The target was the Activator of Hsp90 ATPase homologue 1/2-like C-terminal domain-containing protein, from bacteria.

Target sequence: MSANIYQEVIIHSSPNSVYETLLNEQQFSEVTGGAPTKIVPEEGGHFSLFGGMIEGRTIELVANERIVQAWRAANWEPGVYSIAKFDIQTKGDETLLVFTHSGFPEEQKPHLEAGWHENYWLPLQKHLSE

Starting minibinder (64 residues): SLERLIYNIGFILDMMGVQEERAKKKLEEAKSEEEKKKIIKNFVKSMKNAIDTIERLIERYLKQ

All structures and outcomes below were computed, so they are plausible predictions that no experiment has checked.

Candidate 1 carried the binder mutations Q19S and R56F. Q19, on helix 1, had hydrogen-bonded to the target's Y81 backbone. R56, on helix 2, had formed a salt bridge with target E60 and lain against the like-charged R66. Per the model, the pair probably lowered affinity sharply, and the starting design remained the parent sequence. The candidate could not be placed reliably on the target. Losing polar anchors on both helices may have been the cause.

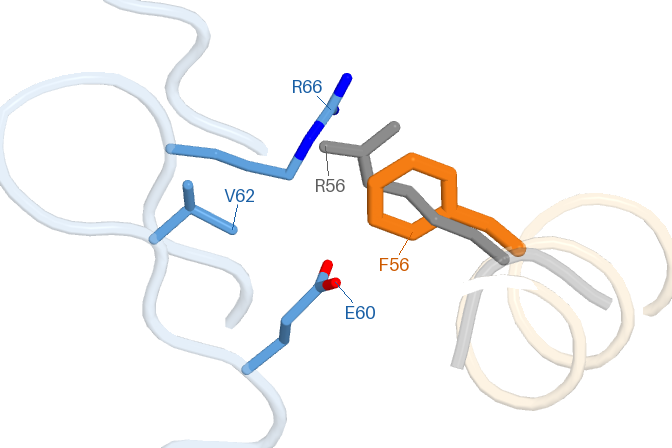
R56F near target E60, V62 and R66, with the old side chain gray, the new one orange and target residues blue. Throughout, dashed lines are the polar contacts of just the one model drawn; the text follows the consensus of the predictions, so the two can differ.

Candidate 2 combined F11Y and K45E. F11, on helix 1, had rested on target R57, A70 and Y81, while K45, on helix 2, had only grazed S2, A3 and N4. In predicted binding, the advantage went to the parent sequence. E45 hydrogen-bonded to target S2 and the A3 backbone, but Y11 lost touch with Y81. The added hydroxyl may have suited this patch poorly, though neither mutation was tried alone.

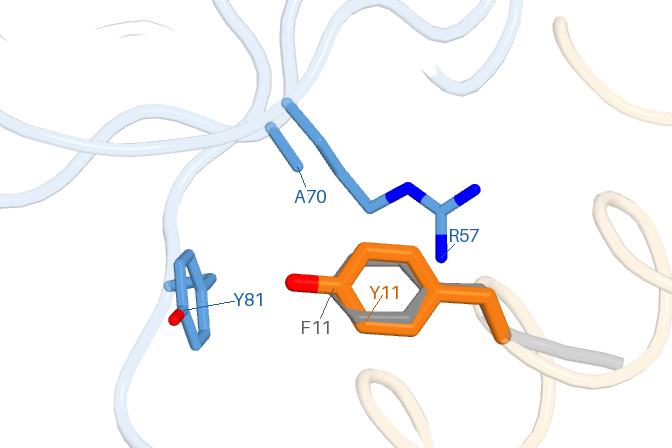
F11Y beside target R57, A70 and Y81.

Candidate 3 introduced M15I and N49D. M15, on helix 1, had reached target A70, Y81, S82 and I83, and N49, on helix 2, had hydrogen-bonded to K85 and S102. I read the prediction as a gain for binding, and both mutations entered the parent sequence. I15 touched only target Y81, while D49 kept the bond to S102 and formed a salt bridge with K85. A carboxylate facing a lysine was a plausible source of the gain.

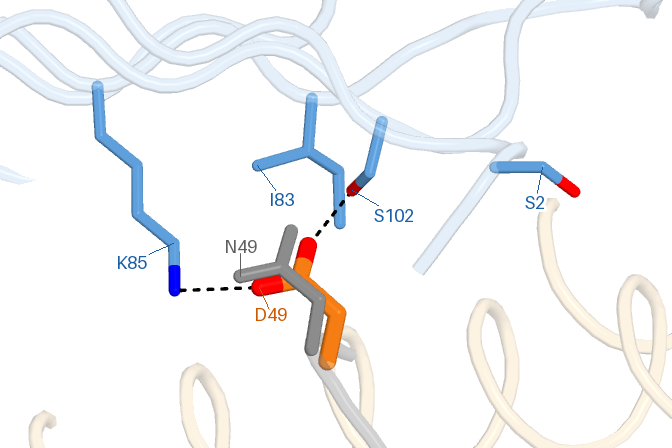
N49D among target S2, I83, K85 and S102.

Candidate 4 tested N8Y and N42E. N8, on helix 1, had brushed target E43, G44 and I59. N42, on helix 2, had touched A3 and hydrogen-bonded to E106. Placed in the parent sequence, the pair shifted modelled binding very unfavorably and was dropped. Y8 bonded to the backbone of target G44, and E42 bonded to N4 but sat near the like-charged E106. Repulsion there, or the bulk of the tyrosine, may have outweighed the new bonds.

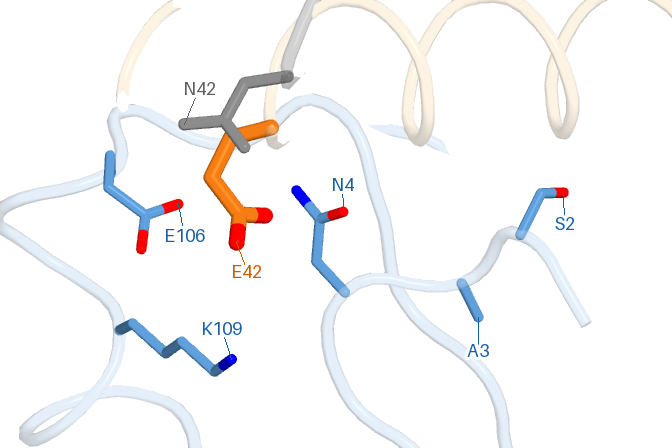
N42E among target S2, A3, N4, E106 and K109.

Candidate 5 paired R22L with the reversion D49N. R22, on helix 1, had lain on target V80 and formed a salt bridge with E77, while D49 had engaged K85 and S102. The computed effect on binding was unfavorable, so the parent sequence stood. L22 still touched target V80 and N49 still bonded to S102, but both salt bridges were gone. Either loss could have been responsible.

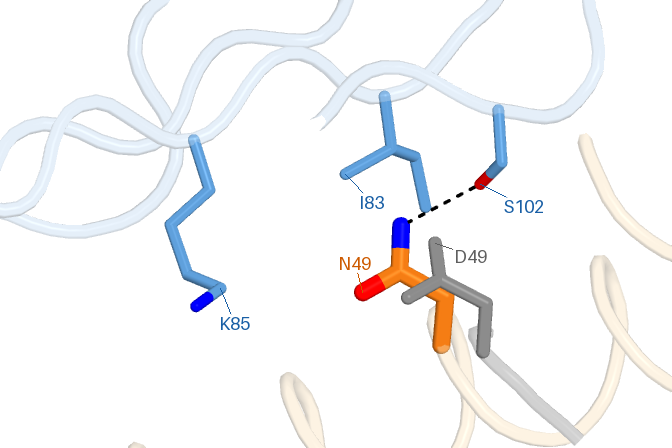
D49N beside target I83, K85 and S102.

Candidate 6 carried N42D and E55G, both on helix 2. N42 had contacted target A3 and E106, whereas E55 had no lasting contact. According to the model, the pair probably boosted affinity, and both were carried forward. G55 made no steady contact either. D42 settled against target S2 and A3, hydrogen-bonding to the A3 backbone and N4. This fit to the target's N-terminus may have compensated for the nearby charge of E106 and the loss of binder D49's salt bridge to K85. The share due to G55 was unknown.

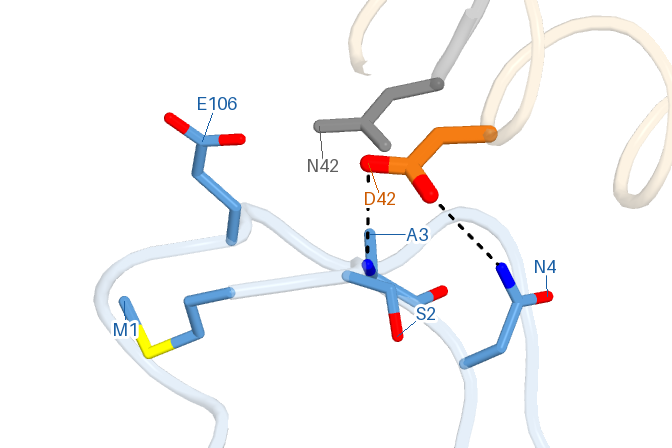
N42D among target M1, S2, A3, N4 and E106.

Candidate 7 had the single mutation S46F. This helix 2 serine had hardly reached target S102 and G103. Against the parent sequence, the candidate held a large advantage in predicted binding and replaced it. F46 packed against target S82, I83 and G103. The ring probably filled space that serine had left empty and buried nonpolar surface, which more than made up for binder R22 losing its salt bridge to E77.

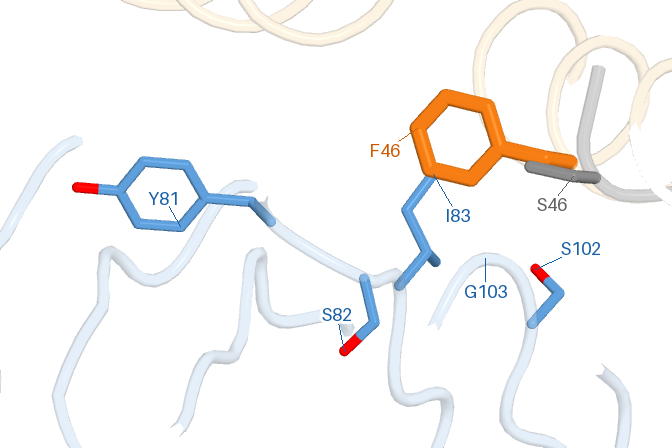
S46F among target Y81, S82, I83, S102 and G103.

Candidate 8 combined R22W and K38R. R22 had rested on target V80, and K38, on helix 2, had touched M1 and bonded to its backbone. To my eye, the modelled result was a non-event for binding, and neither mutation was kept. W22 spread over target V80, F104 and P105 and hydrogen-bonded to E77. R38 added contact with S2 and a salt bridge to E106. The richer contacts did not explain the flat outcome.

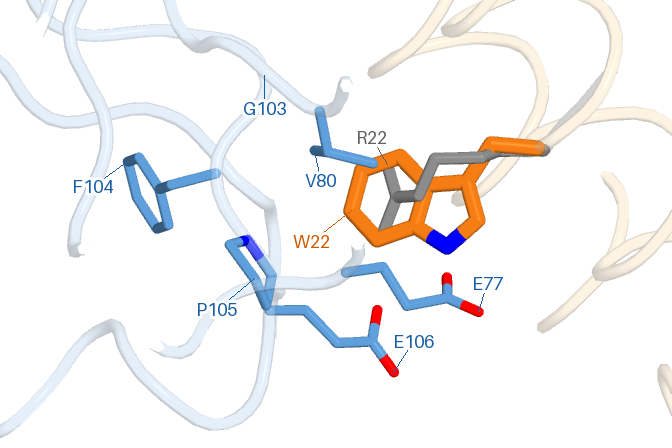
R22W near target E77, V80, G103, F104, P105 and E106.

Candidate 9 was the reversion I15M. I15 had touched only target Y81. In the parent sequence, this mutation left predicted binding about where it was, so isoleucine stayed. M15 reached target A70 as well as Y81, while binder Y7, V18 and K38 each gave up some contact. Either hydrophobic side chain seemed adequate, hinting that D49 had mattered more in candidate 3, although the background had since changed.

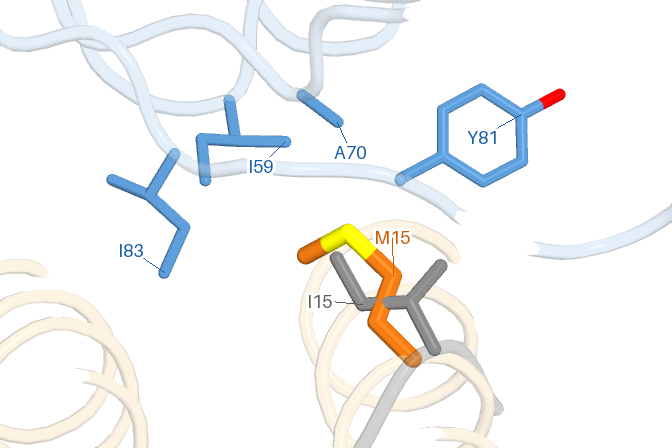
I15M near target I59, A70, Y81 and I83.

Candidate 10 tested L57W on helix 2, where the leucine had leaned on target E60. For binding to the target, the prediction was strongly unfavorable, and leucine was retained. W57 hydrogen-bonded to target E43 and the I59 backbone and packed against I59. Binder N8 meanwhile lost both its packing and its hydrogen bond there. The indole seemed to have displaced an existing partner of I59.

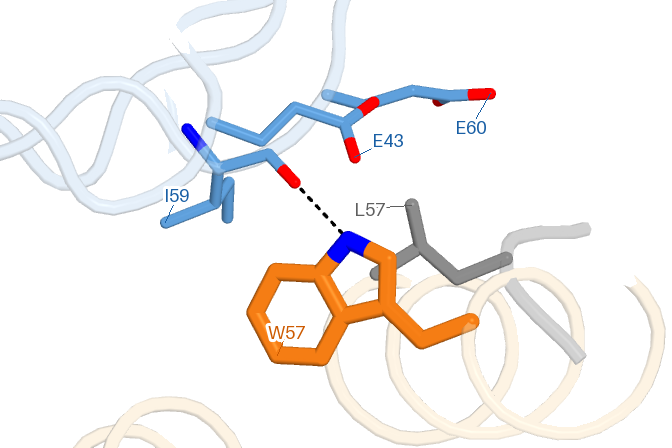
L57W beside target E43, I59 and E60.

Candidate 11 introduced I15V and D42T. I15 had rested on target Y81, and D42 had lain against S2 and A3, bonding to the A3 backbone. The model suggested that the pair probably lowered affinity, and it was set aside. V15 still reached target Y81, but T42 kept only its packing on A3, and binder K38 lost its bond to M1. A looser hold on the target's N-terminus was a likely reason, though the smaller valine may have contributed.

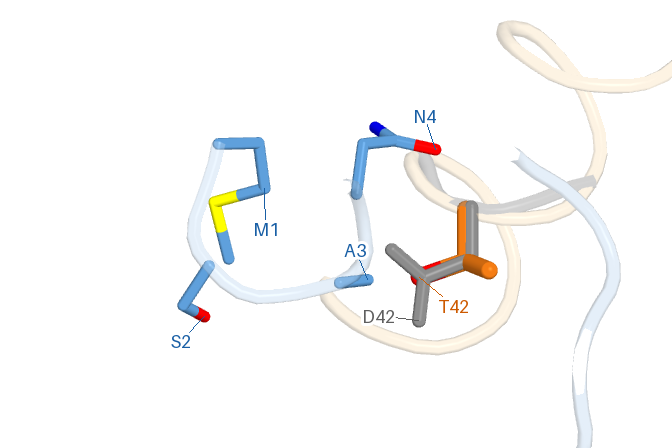
D42T beside target M1, S2, A3 and N4.

Candidate 12 carried F11M and R56D. F11 had spanned target R57, I59, A70 and Y81, and R56 had paired with E60 despite the nearby positive charges of R66 and K85. The comparison of predicted binding favored the parent sequence by a wide margin. M11 touched only target R57. D56 gained a salt bridge to R66 but faced the like charge of E60. Both the shrunken hydrophobic contact and the charge reversal could have hurt.

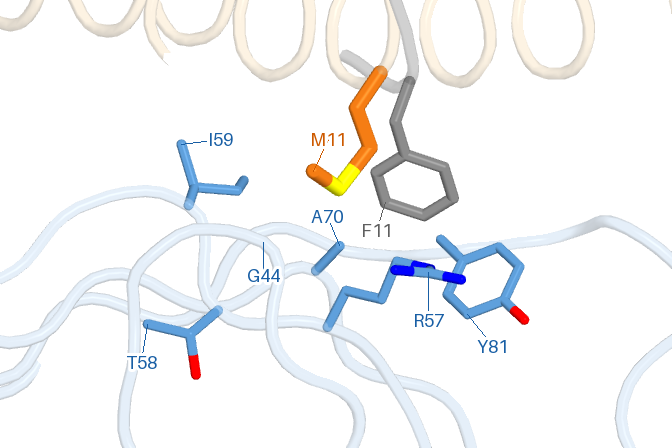
F11M near target G44, R57, T58, I59, A70 and Y81.

Candidate 13 combined Q19R and D42E. Q19 had hydrogen-bonded to the backbones of target Y81 and G103, and D42 to that of A3. As I saw it, the prediction amounted to a heavy loss for binding, and the parent sequence was kept. R19 held target G103 but released Y81. E42 lost the A3 bond and pressed against the like-charged E106. Both longer side chains may have overshot their backbone partners.

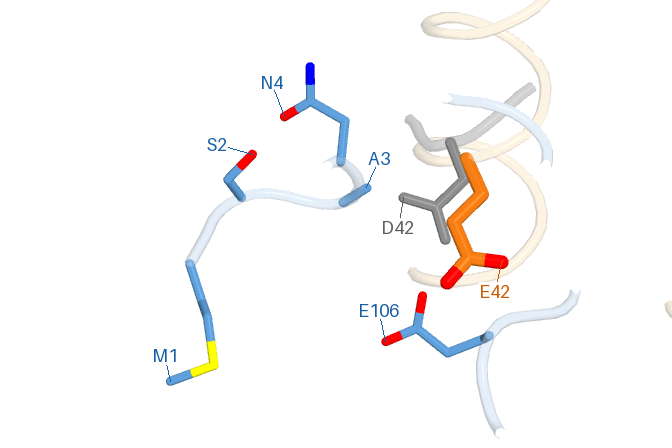
D42E among target M1, S2, A3, N4 and E106.

Candidate 14 paired D42E with F46L. D42 had sat against target S2 and A3, and F46 against S82, I83 and G103. Together, the mutations moved computed binding steeply downward and were discarded. E42 again lacked the bond to target A3 and lay near E106. L46 touched S102 and G103 but missed S82 and I83, and binder D49 lost hold of I83 and S102. Leucine probably could not cover the surface that the ring had.

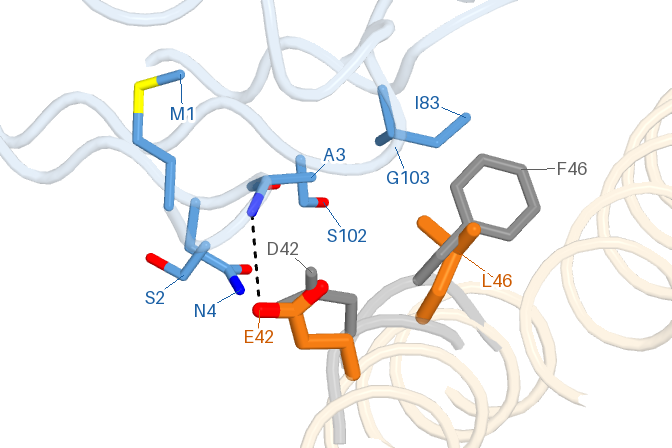
D42E and F46L near target M1, S2, A3, N4, I83, S102 and G103.

Candidate 15 tested F11L and R60V. F11 had covered target R57, I59, A70 and Y81. R60, on helix 2, had formed a salt bridge with E43 and bonded to the L61 backbone. The modelled effect on binding was very unfavorable, and neither mutation was adopted. L11 reached only target R57, and V60 made no stable contact. Like tyrosine and methionine, leucine at position 11 missed Y81, though the loss of the arginine could also have accounted for the drop.

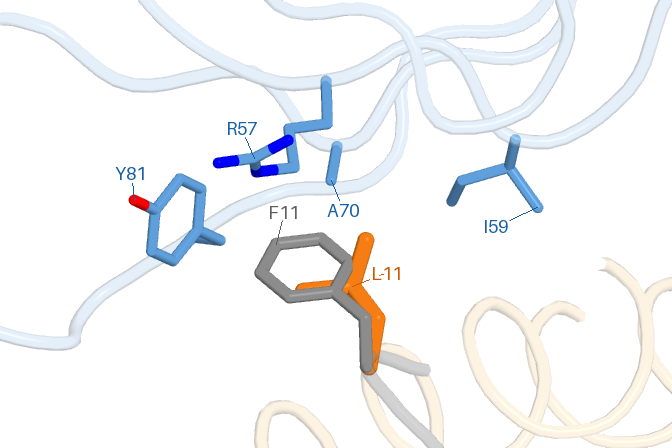
F11L beside target R57, I59, A70 and Y81.

Candidate 16 introduced N8R and R56E. N8 had touched target I59 and bonded to its backbone, and R56 had lain across E60 and R66. Per the model, the pair probably cut affinity greatly, leaving the parent sequence in place. R8 kept the bond to target I59 and added a salt bridge to E43, although binder F11 slipped off I59. E56 paired with R66 but sat close to E60. As with D56, an acid facing target E60 was a plausible liability.

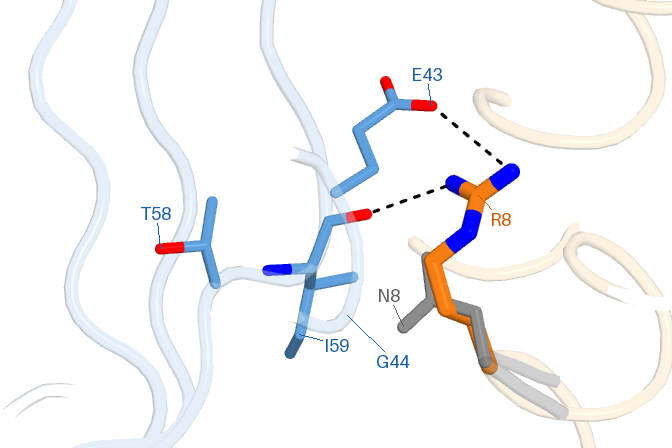
N8R near target E43, G44, T58 and I59.

Candidate 17 had the single mutation Y7Q. This helix 1 tyrosine had rested on target G44 and R57 and hydrogen-bonded to R57. Predicted binding was roughly tied between candidate and parent sequence, and tyrosine stayed. Q7 made no persistent contact, and binder N8 stopped packing on target I59. The tyrosine's contacts apparently contributed little.

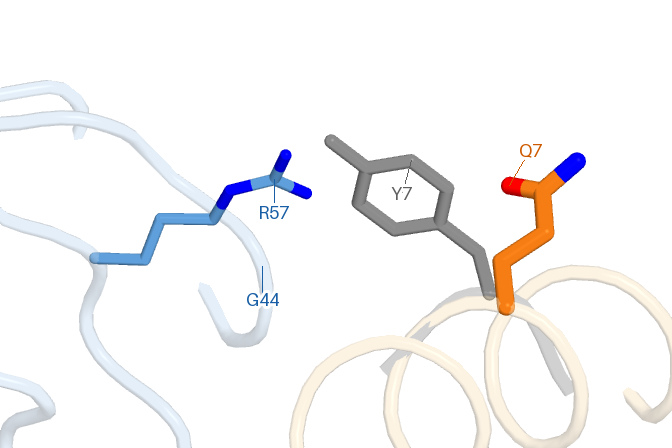
Y7Q beside target G44 and R57.

The best design was candidate 7, which carried M15I, N42D, S46F, N49D and E55G. Its predicted binding was far better than that of the starting design, and its interface was modelled with confidence.

Final sequence: SLERLIYNIGFILDIMGVQEERAKKKLEEAKSEEEKKKIIKDFVKFMKDAIDTIGRLIERYLKQ

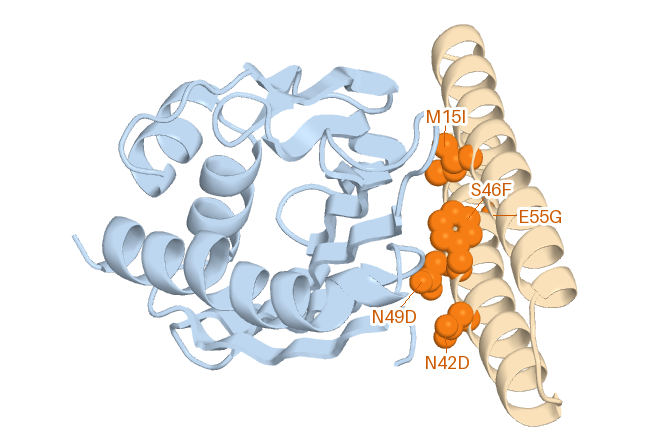
The final complex, with the target pale blue, the binder pale orange and side chains that differ from the start as orange spheres.

Overall, the predictions favored a phenylalanine on each binder helix. F46, against target S82, I83 and G103, gave the only large gain traceable to one mutation. F11, across target R57, I59, A70 and Y81, was supported by paired mutations alone, as were the polar preferences. These were for D42 at the target's N-terminus, D49 near S102 and K85, Q19 at the Y81 and G103 backbones, N8 at the I59 backbone, and R56 and R60 facing E60 and E43.

Binder position 15 accepted isoleucine or methionine, and positions 7, 22 and 38 tolerated the changes made in candidates 8 and 17. The predictions argued against tryptophan at 57 and, less directly, against glutamate at 42, acids at 56, and smaller nonaromatic side chains at 11 or 46. They favored filling unused nonpolar space while preserving the existing hydrogen bonds to the target's backbone.